This site asks a binder to satisfy an exposed strand edge with backbone hydrogen bonds, cover the hydrophobic side chains along it, and accommodate the charged and polar groups on neighbouring helices. The target is an ArsR-family transcriptional regulator from Bacillaceae, and its partner is a 64-residue minibinder.

Target sequence: MNHPDLTSQTAMYKMLSDEKRLHILRFLKVGGLCVCDLEVLLEMSQPAVSQHLRKLKQTGLITSHRHDQWQIYTLNEGYGHYDQLLSILDNLPSAKEQVDEITASGIRSRCSIEITEIRFLEKRK

Starting binder: SPDLLMARVRKTSPGNPPYFYYFYILRDKDGNFYILEIIGQDGDEYDFPESDLEEVKDQLRRLL

The two are predicted to dock like this:
């Protein structure tokens, strides 16, 4: 029985059927990006982008690693259908110009995370 | 004894309105921070990149 290949193929196409996830994969084919880059490229909120990234990572299509202060997402070259994924992405319009523009823009320095309040909830000794 | 805290965190990115997250954090006796739960302003749970988690911990160290 060769059903595992059909199951994993189905999982891949399920991920690809969402336009935003397809855009994410197009962008990541160009190069590694952080959440902040993707928020700008997709014109989406951080929660929405993060949910897509979680699904793509759980399926194995993408991976991430820390570089300096940033978590960088990339296509997962170890994915069992990686060559097929690349073939699909190669038939889509190139995202190189968009990614190069964001990379050159310094956008990451304009994204910030700031604690605005700290509250102690319970004190026990 | 460890402390339980809530840190309200504002995330800002170009083109998007600010979004607030509520980090529920344990500080142990040695001063180490452990993030227990992160809840967005509308009640949804979110995954954060490791770098953002470390930035929040760094800010906690400076403020406390």
């Amino acid at each position: 029985m060769n059903h595992p290949d059909l199951t994993s193929q189905t999982a891949m196409y399920k991920m690809l059927s969402d336009e935003k996830r397809l855009h994410i994969l197009r962008f990541l084919k160009v190069g590694g990006l952080c959440v902040c880059d993707l928020e700008v490229l997709l014109e989406m909120s951080q929660p929405a982008v993060s949910q897509h990234l979680r699904k793509l990572k759980q399926t194995g299509l993408i991976t991430s690693h820390r570089h300096d202060q940033w978590q960088i997402y990339t296509l997962n070259e170890g994915y069992g259908h990686y060559d097929q994924l690349l073939s699909i992405l190669d038939n889509l319009p190139s995202a190189k110009e968009q990614v190069d523009e964001i990379t050159a823009s310094g956008i990451r320095s304009r994204c910030s995370i700031e604690i605005t309040e700290i509250r102690f909830l319970e004190k026990r000794k | 004894s460890p402390d339980l805290l809530m840190a309200r965190v504002r995330k800002t990115s170009p083109g998007n309105p600010p979004y607030f997250y509520y980090f529920y954090i344990l500080r142990d006796k040695d001063g180490n921070f452990y993030i227990l739960e992160i809840i967005g302003q509308d009640g949804d749970e979110y995954d954060f990149p490791e770098s953002d988690l470390e930035e929040v911990k760094d800010q906690l160290r400076r403020l406390l």

All structures and binding outcomes here come from computation, not measurement.

At the start, the binder's first strand pairs with the target's backbone from S112 to L121. Its helix lies against target I113, I115 and I118, while its loops approach target V35, E39, Q46 and P47. Each candidate is built from, and compared with, the parent sequence, meaning the best design so far. Residues belong to the binder unless marked as the target's.

## Candidate 1

What is the predicted consequence of K11R/G15A/P49D for target engagement?

Result: Probably stronger engagement. On the first strand, R11 keeps the lysine's salt bridge to target E39 and contact with target Q46, and also reaches target I113. In the loops, A15 meets target E39 and V40 where glycine has no steady contact, and D49 trades proline's packing against target V35 for a hydrogen bond to target Y73. Any of these could contribute, and all three edits carry forward.

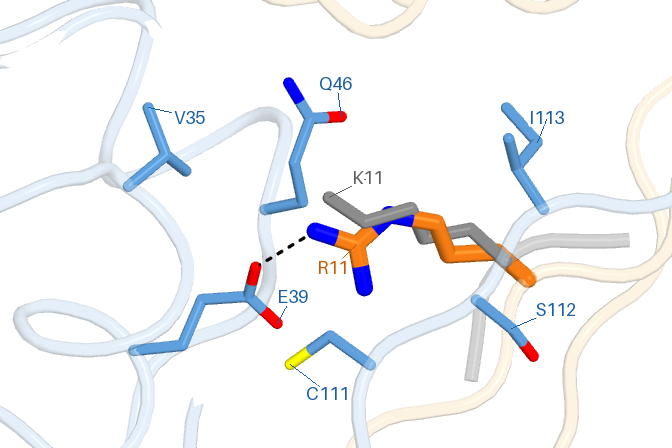
K11R near target E39, Q46 and I113, with the old side chain gray, the new one orange and target residues blue. Throughout, dashed lines are the polar contacts of just the one model drawn; only those that persist from model to model count as bonds in the text.

## Candidate 2

Is predicted binding impaired by Y19L?

Result: Not at all; it's enhanced. Neither tyrosine nor leucine at this second-strand position steadily touches the target, so the contacts do not explain the gain. L19 joins the parent sequence.

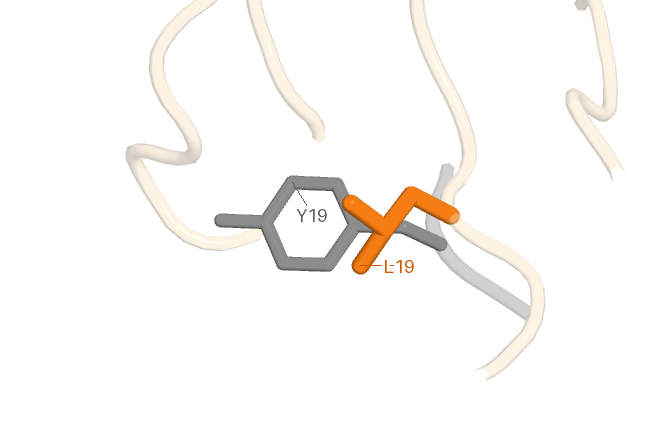
Y19L, with no target residue close enough to draw.

## Candidate 3

Would the L5E/V9Y/S13Y variant be expected to bind more weakly than the parent sequence, or more strongly?

Result: Far more weakly, most likely. The variant cannot be placed reliably on the target, so its contacts are unknown. In the parent sequence, L5 rests on target F120, V9 grazes the target strand around I113 and I115, and loop residue S13 hydrogen-bonds to target E39. A new charge and two bulky rings may disrupt this stretch, but no single edit can be blamed.

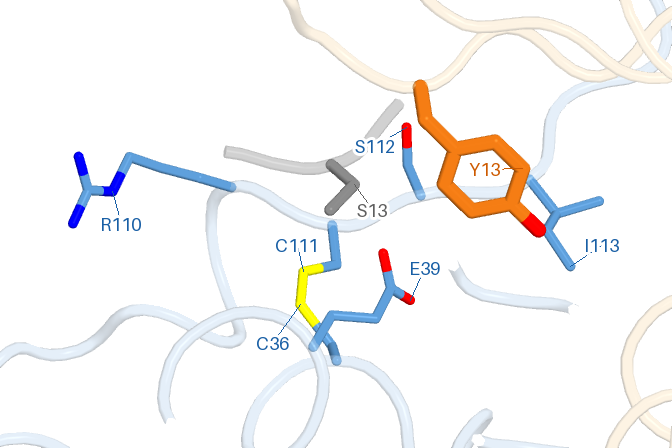
S13Y, with the variant laid onto the parent sequence's pose, near target C36, E39 and R110.

## Candidate 4

Predict the consequence of S51E for target engagement.

Result: Probably weaker engagement. In the helix, S51 fits against target R66, W70 and Q71 and hydrogen-bonds to the last of these. Glutamate retains only packing against target Q71, suggesting that the small hydroxyl side chain suits this spot better than a long, charged one.

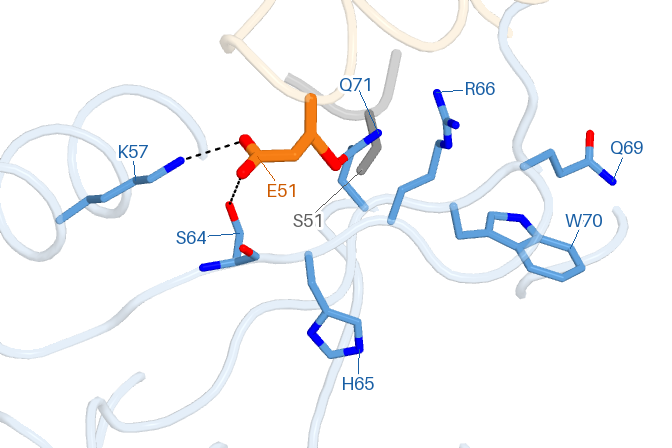
S51E beside target R66, W70 and Q71.

## Candidate 5

Is modelled binding impaired by D49A?

Result: Yes, impaired. In this model of the parent sequence, loop residue D49 only brushes target V35, Q71 and Y73, whereas alanine packs against target V35 and makes a backbone hydrogen bond to target S50. These contacts do not explain the loss, though alanine cannot form the side-chain bond to target Y73 seen in candidate 1.

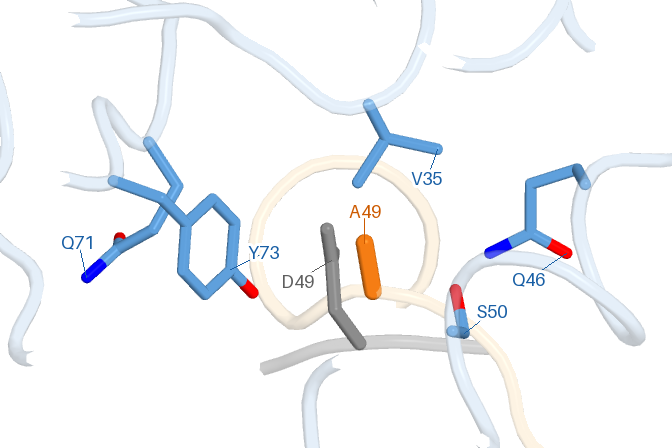
D49A near target V35, S50 and Y73.

## Candidate 6

Would N16D make predicted binding weaker or stronger?

Result: Weaker, most likely. Loop residue N16 makes only glancing contact with target E39, M44 and S45. Aspartate is similar in size but puts a negative charge close to target E39, so repulsion is a plausible cause.

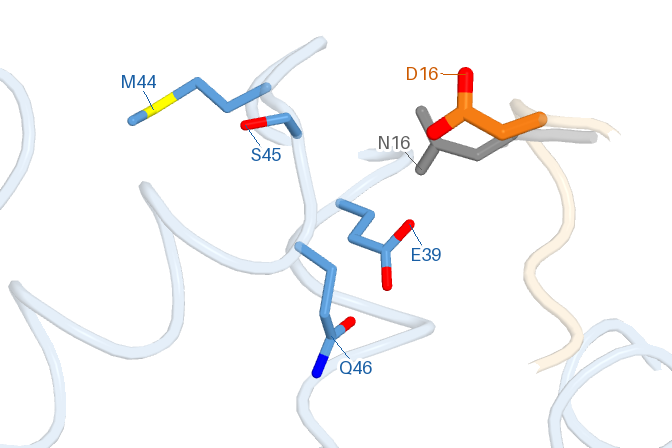
N16D near target E39, M44 and S45.

## Candidate 7

What does D44K do to predicted target engagement?

Result: It probably strengthens it. Neither residue at this loop position contacts the target steadily, but elsewhere D49 gains a backbone hydrogen bond to target Q46 and E50 settles against target Q71. The charge reversal may act indirectly, by shifting the loop that leads into the helix. K44 carries forward.

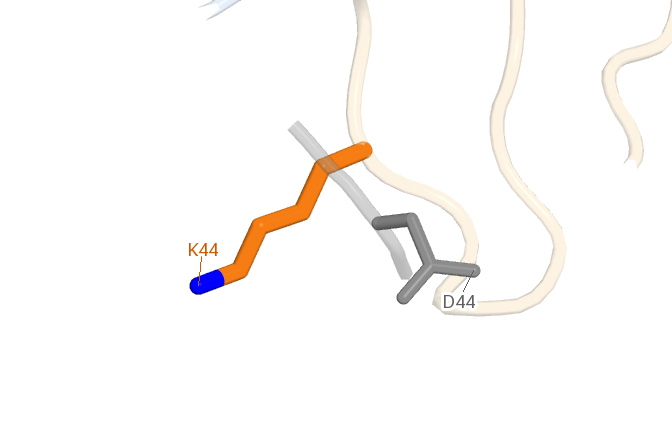
D44K, with the old binder laid onto the new pose and no target residue near enough to draw.

## Candidate 8

Is computed binding impaired by Q41E?

Result: No, it's preserved. This loop position has no steady target contact with either an amide or a carboxylate. Elsewhere, R8 loses a hydrogen bond to target T116 at no evident cost. With no clear gain, the parent sequence keeps Q41.

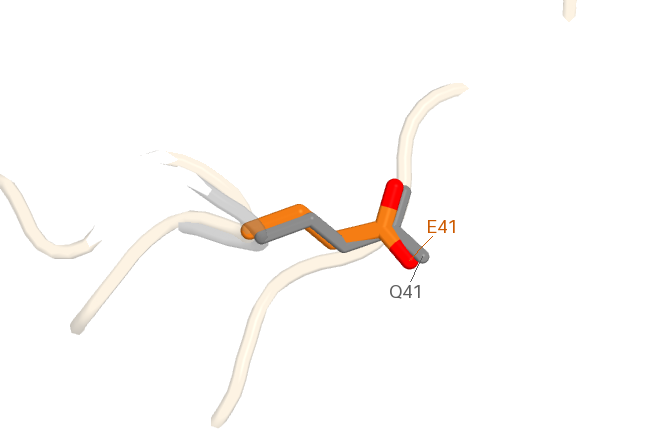
Q41E, with no target residue within drawing range.

## Candidate 9

Would the N16Q variant be predicted to bind more weakly than the parent sequence, or more strongly?

Result: Probably neither; the two are roughly equal. N16 skims target M44 and S45, and the longer glutamine packs against target S45 without clear benefit. Tolerance of another neutral amide supports the idea that charge is the trouble with N16D. N16 stays.

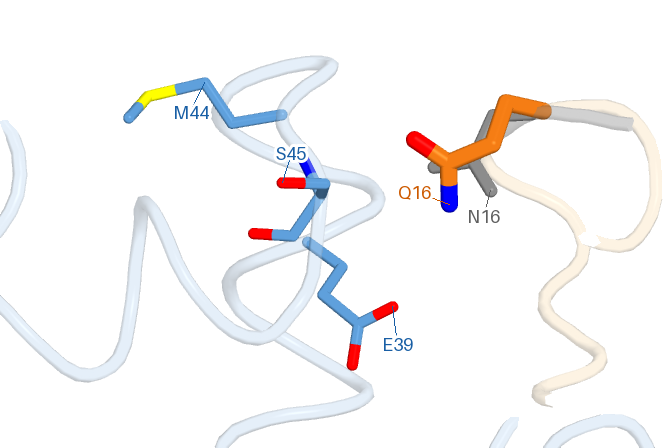
N16Q beside target E39, M44 and S45.

## Candidate 10

Predict the consequence of R11W/F48V/S51T for target engagement.

Result: Probably weaker engagement. W11 adds contact with target V35 and W70, but replaces the salt bridge to target E39 with a hydrogen bond. In the loop, V48 touches target S50 instead of covering target Q46, P47 and I113 as phenylalanine does. T51 rests on target Q71 without serine's hydrogen bond to that residue's backbone. Any of these losses could outweigh tryptophan's broader packing.

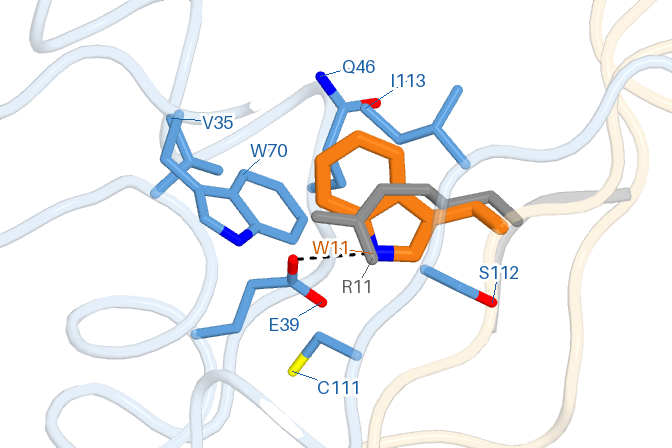
R11W among target V35, E39, Q46, W70 and I113.

## Candidate 11

Is predicted binding impaired by P14I?

Result: Yes, severely. Proline and isoleucine both lie against target V40, I107 and R110, so the local contacts do not explain the drop. Proline's ring may hold the loop after the first strand in a useful shape. Consistent with a wider shift, D49 and S51 lose hydrogen bonds to target Q46 and Q71 respectively, although salt bridges appear elsewhere.

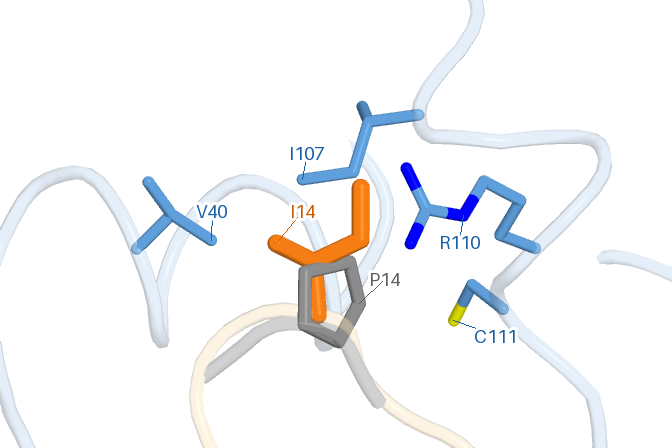
P14I against target V40, I107 and R110.

## Candidate 12

Would L5M/R11M/D49S make modelled binding weaker or stronger?

Result: Much weaker, most likely. M5 keeps leucine's contact with target F120. M11 still touches target I113 but gives up the salt bridge to target E39, and S49 loses aspartate's hydrogen bonds, including the one to target Y73. The missing polar interactions are plausible causes, though their shares cannot be separated.

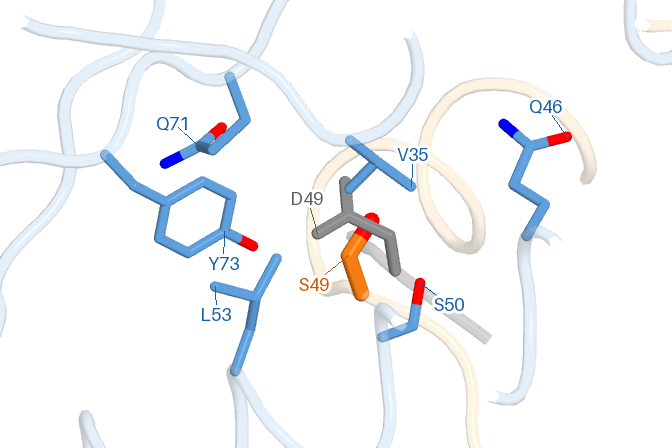
D49S near target V35, Q46, S50 and Y73.

## Candidate 13

What consequence for target engagement would you predict from D52Y?

Result: Probably weaker engagement. In the helix, D52 packs against target Q46 and I113 and hydrogen-bonds to the glutamine. Tyrosine extends the packing to target V35 and W70 but loses that bond, while F48 and V56 lose contact with target P47 and I115 respectively. The extra surface appears not to compensate.

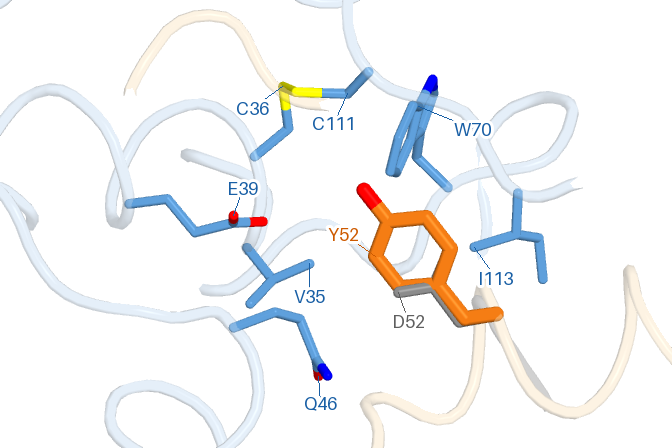
D52Y among target V35, Q46, W70 and I113.

## Candidate 14

Is F48S expected to impair binding?

Result: Yes, it is. The phenylalanine ring spans target Q46, P47 and I113, whereas serine scarcely reaches target Q46 and S50. Neighbouring D49 also loses its backbone hydrogen bonds to the target. The ring probably both covers this surface and positions the loop.

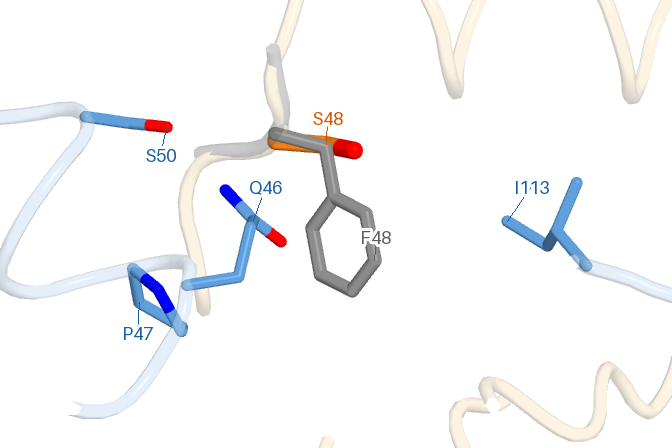
F48S beside target Q46, P47, S50 and I113.

## Candidate 15

Would the R11N/S13I/D52F variant be expected to bind more weakly than the parent sequence, or more strongly?

Result: Far more weakly, most likely. N11 forfeits the salt bridge to target E39, and I13 the hydrogen bond to it. F52 keeps contact with target I113 but not with target Q46. T12 also loses its backbone pairing with target S112. The combined loss of polar interactions probably matters, but no edit is isolated.

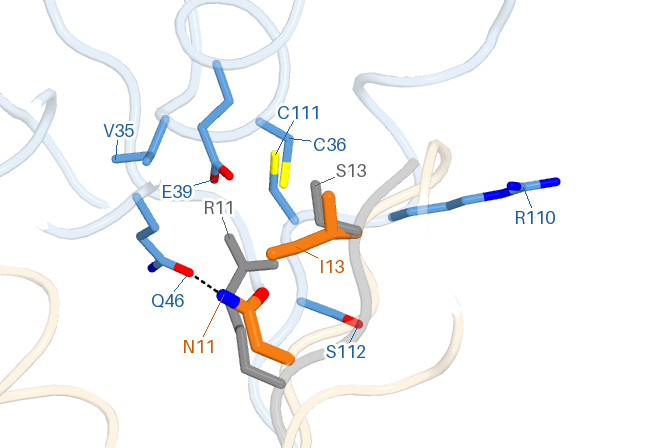
R11N and S13I near target E39, Q46 and S112.

## Candidate 16

Predict the consequence of D49E for target engagement.

Result: Probably much weaker engagement. Glutamate preserves the charge, the contact with target V35 and the hydrogen bond to target Y73, but the backbone hydrogen bonds to target Q46 and S50 disappear. F48, E50 and S51 all lose some packing too. The extra methylene may displace the loop, implying that charge alone is not enough here.

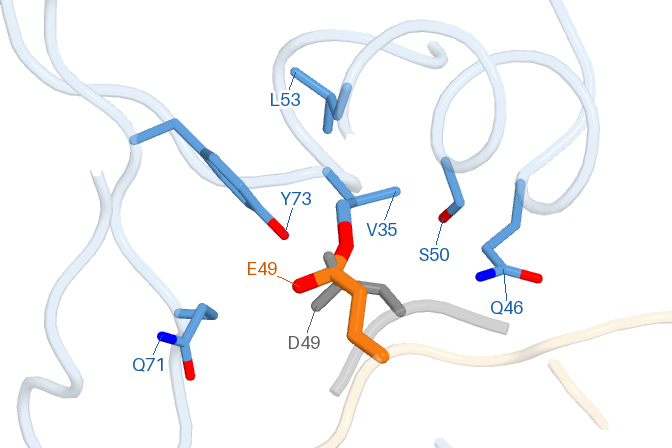
D49E near target V35, Q46, S50 and Y73.

## Candidate 17

Is modelled binding impaired by L5I?

Result: No, it's preserved. Leucine and isoleucine both rest on target F120, so this strand position seems to accept either hydrophobic shape. The parent sequence keeps L5.

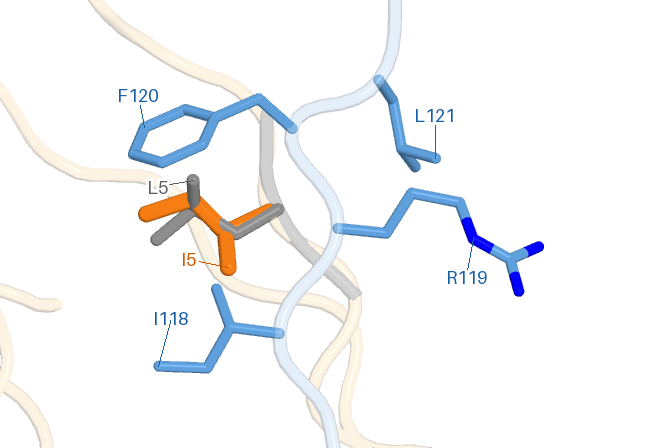
L5I beside target I118, R119, F120 and L121.

## Candidate 18

Would R11Y make predicted binding weaker or stronger?

Result: Far weaker, most likely. Tyrosine keeps the contacts with target Q46 and I113 and hydrogen-bonds to target E39, but cannot reproduce arginine's salt bridge. P14, E50 and S51 lose some packing, although E50 gains a salt bridge to target K57. This single edit suggests that position 11 needs a flexible, positively charged side chain, which fits the candidates carrying tryptophan, methionine or asparagine there.

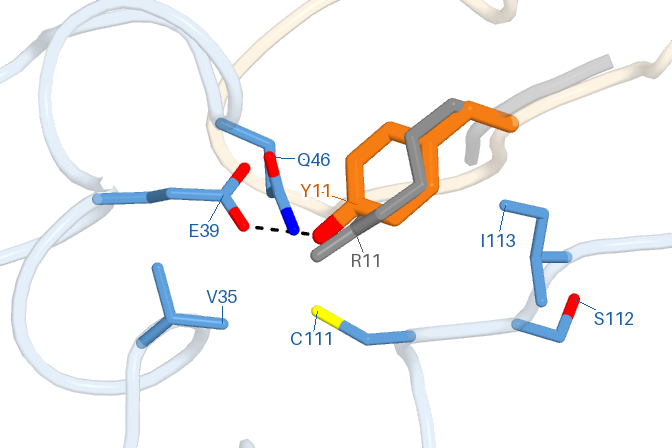
R11Y near target E39, Q46, S112 and I113.

## What the target asks of a binder

The best design overall is candidate 7, which carries K11R/G15A/Y19L/D44K/P49D. It is predicted to bind far better than the starting design, and its interface is modelled with confidence.

Final binder: SPDLLMARVRRTSPANPPLFYYFYILRDKDGNFYILEIIGQDGKEYDFDESDLEEVKDQLRRLL

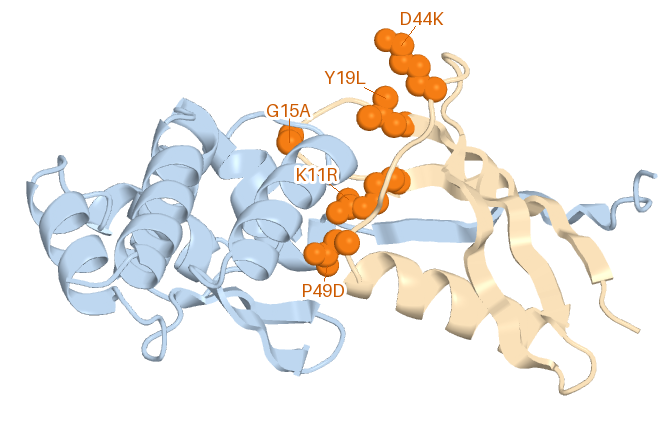
The final complex, with the target pale blue, the binder pale orange and side chains that differ from the start as orange spheres.

The predictions favor a binder whose strand, from L4 to T12, pairs with the target's backbone from S112 to L121. Leucine or isoleucine at position 5 covers target F120, while V9, V56, L60, L63 and L64 cover target I113, I115 and I118, although that group is not tested by single edits.

Around this core, the predictions favor arginine at 11 to pair with target E39, proline at 14, and a large ring such as phenylalanine at 48. They prefer short polar side chains around the start of the helix: aspartate at 49 for target Y73 and Q46, serine at 51 for target Q71, and aspartate at 52 for target Q46. S13 and A15 both meet target E39, but their individual contributions are unresolved. L19 and K44 improve predicted binding without steady target contact.

The predictions argue against a negative charge at 16, a neutral residue at 11, a small side chain at 48, and lengthening 49 or 51 to glutamate. They also disfavor aromatic rings at 11 and 52, where wider packing comes at the price of a salt bridge or hydrogen bond.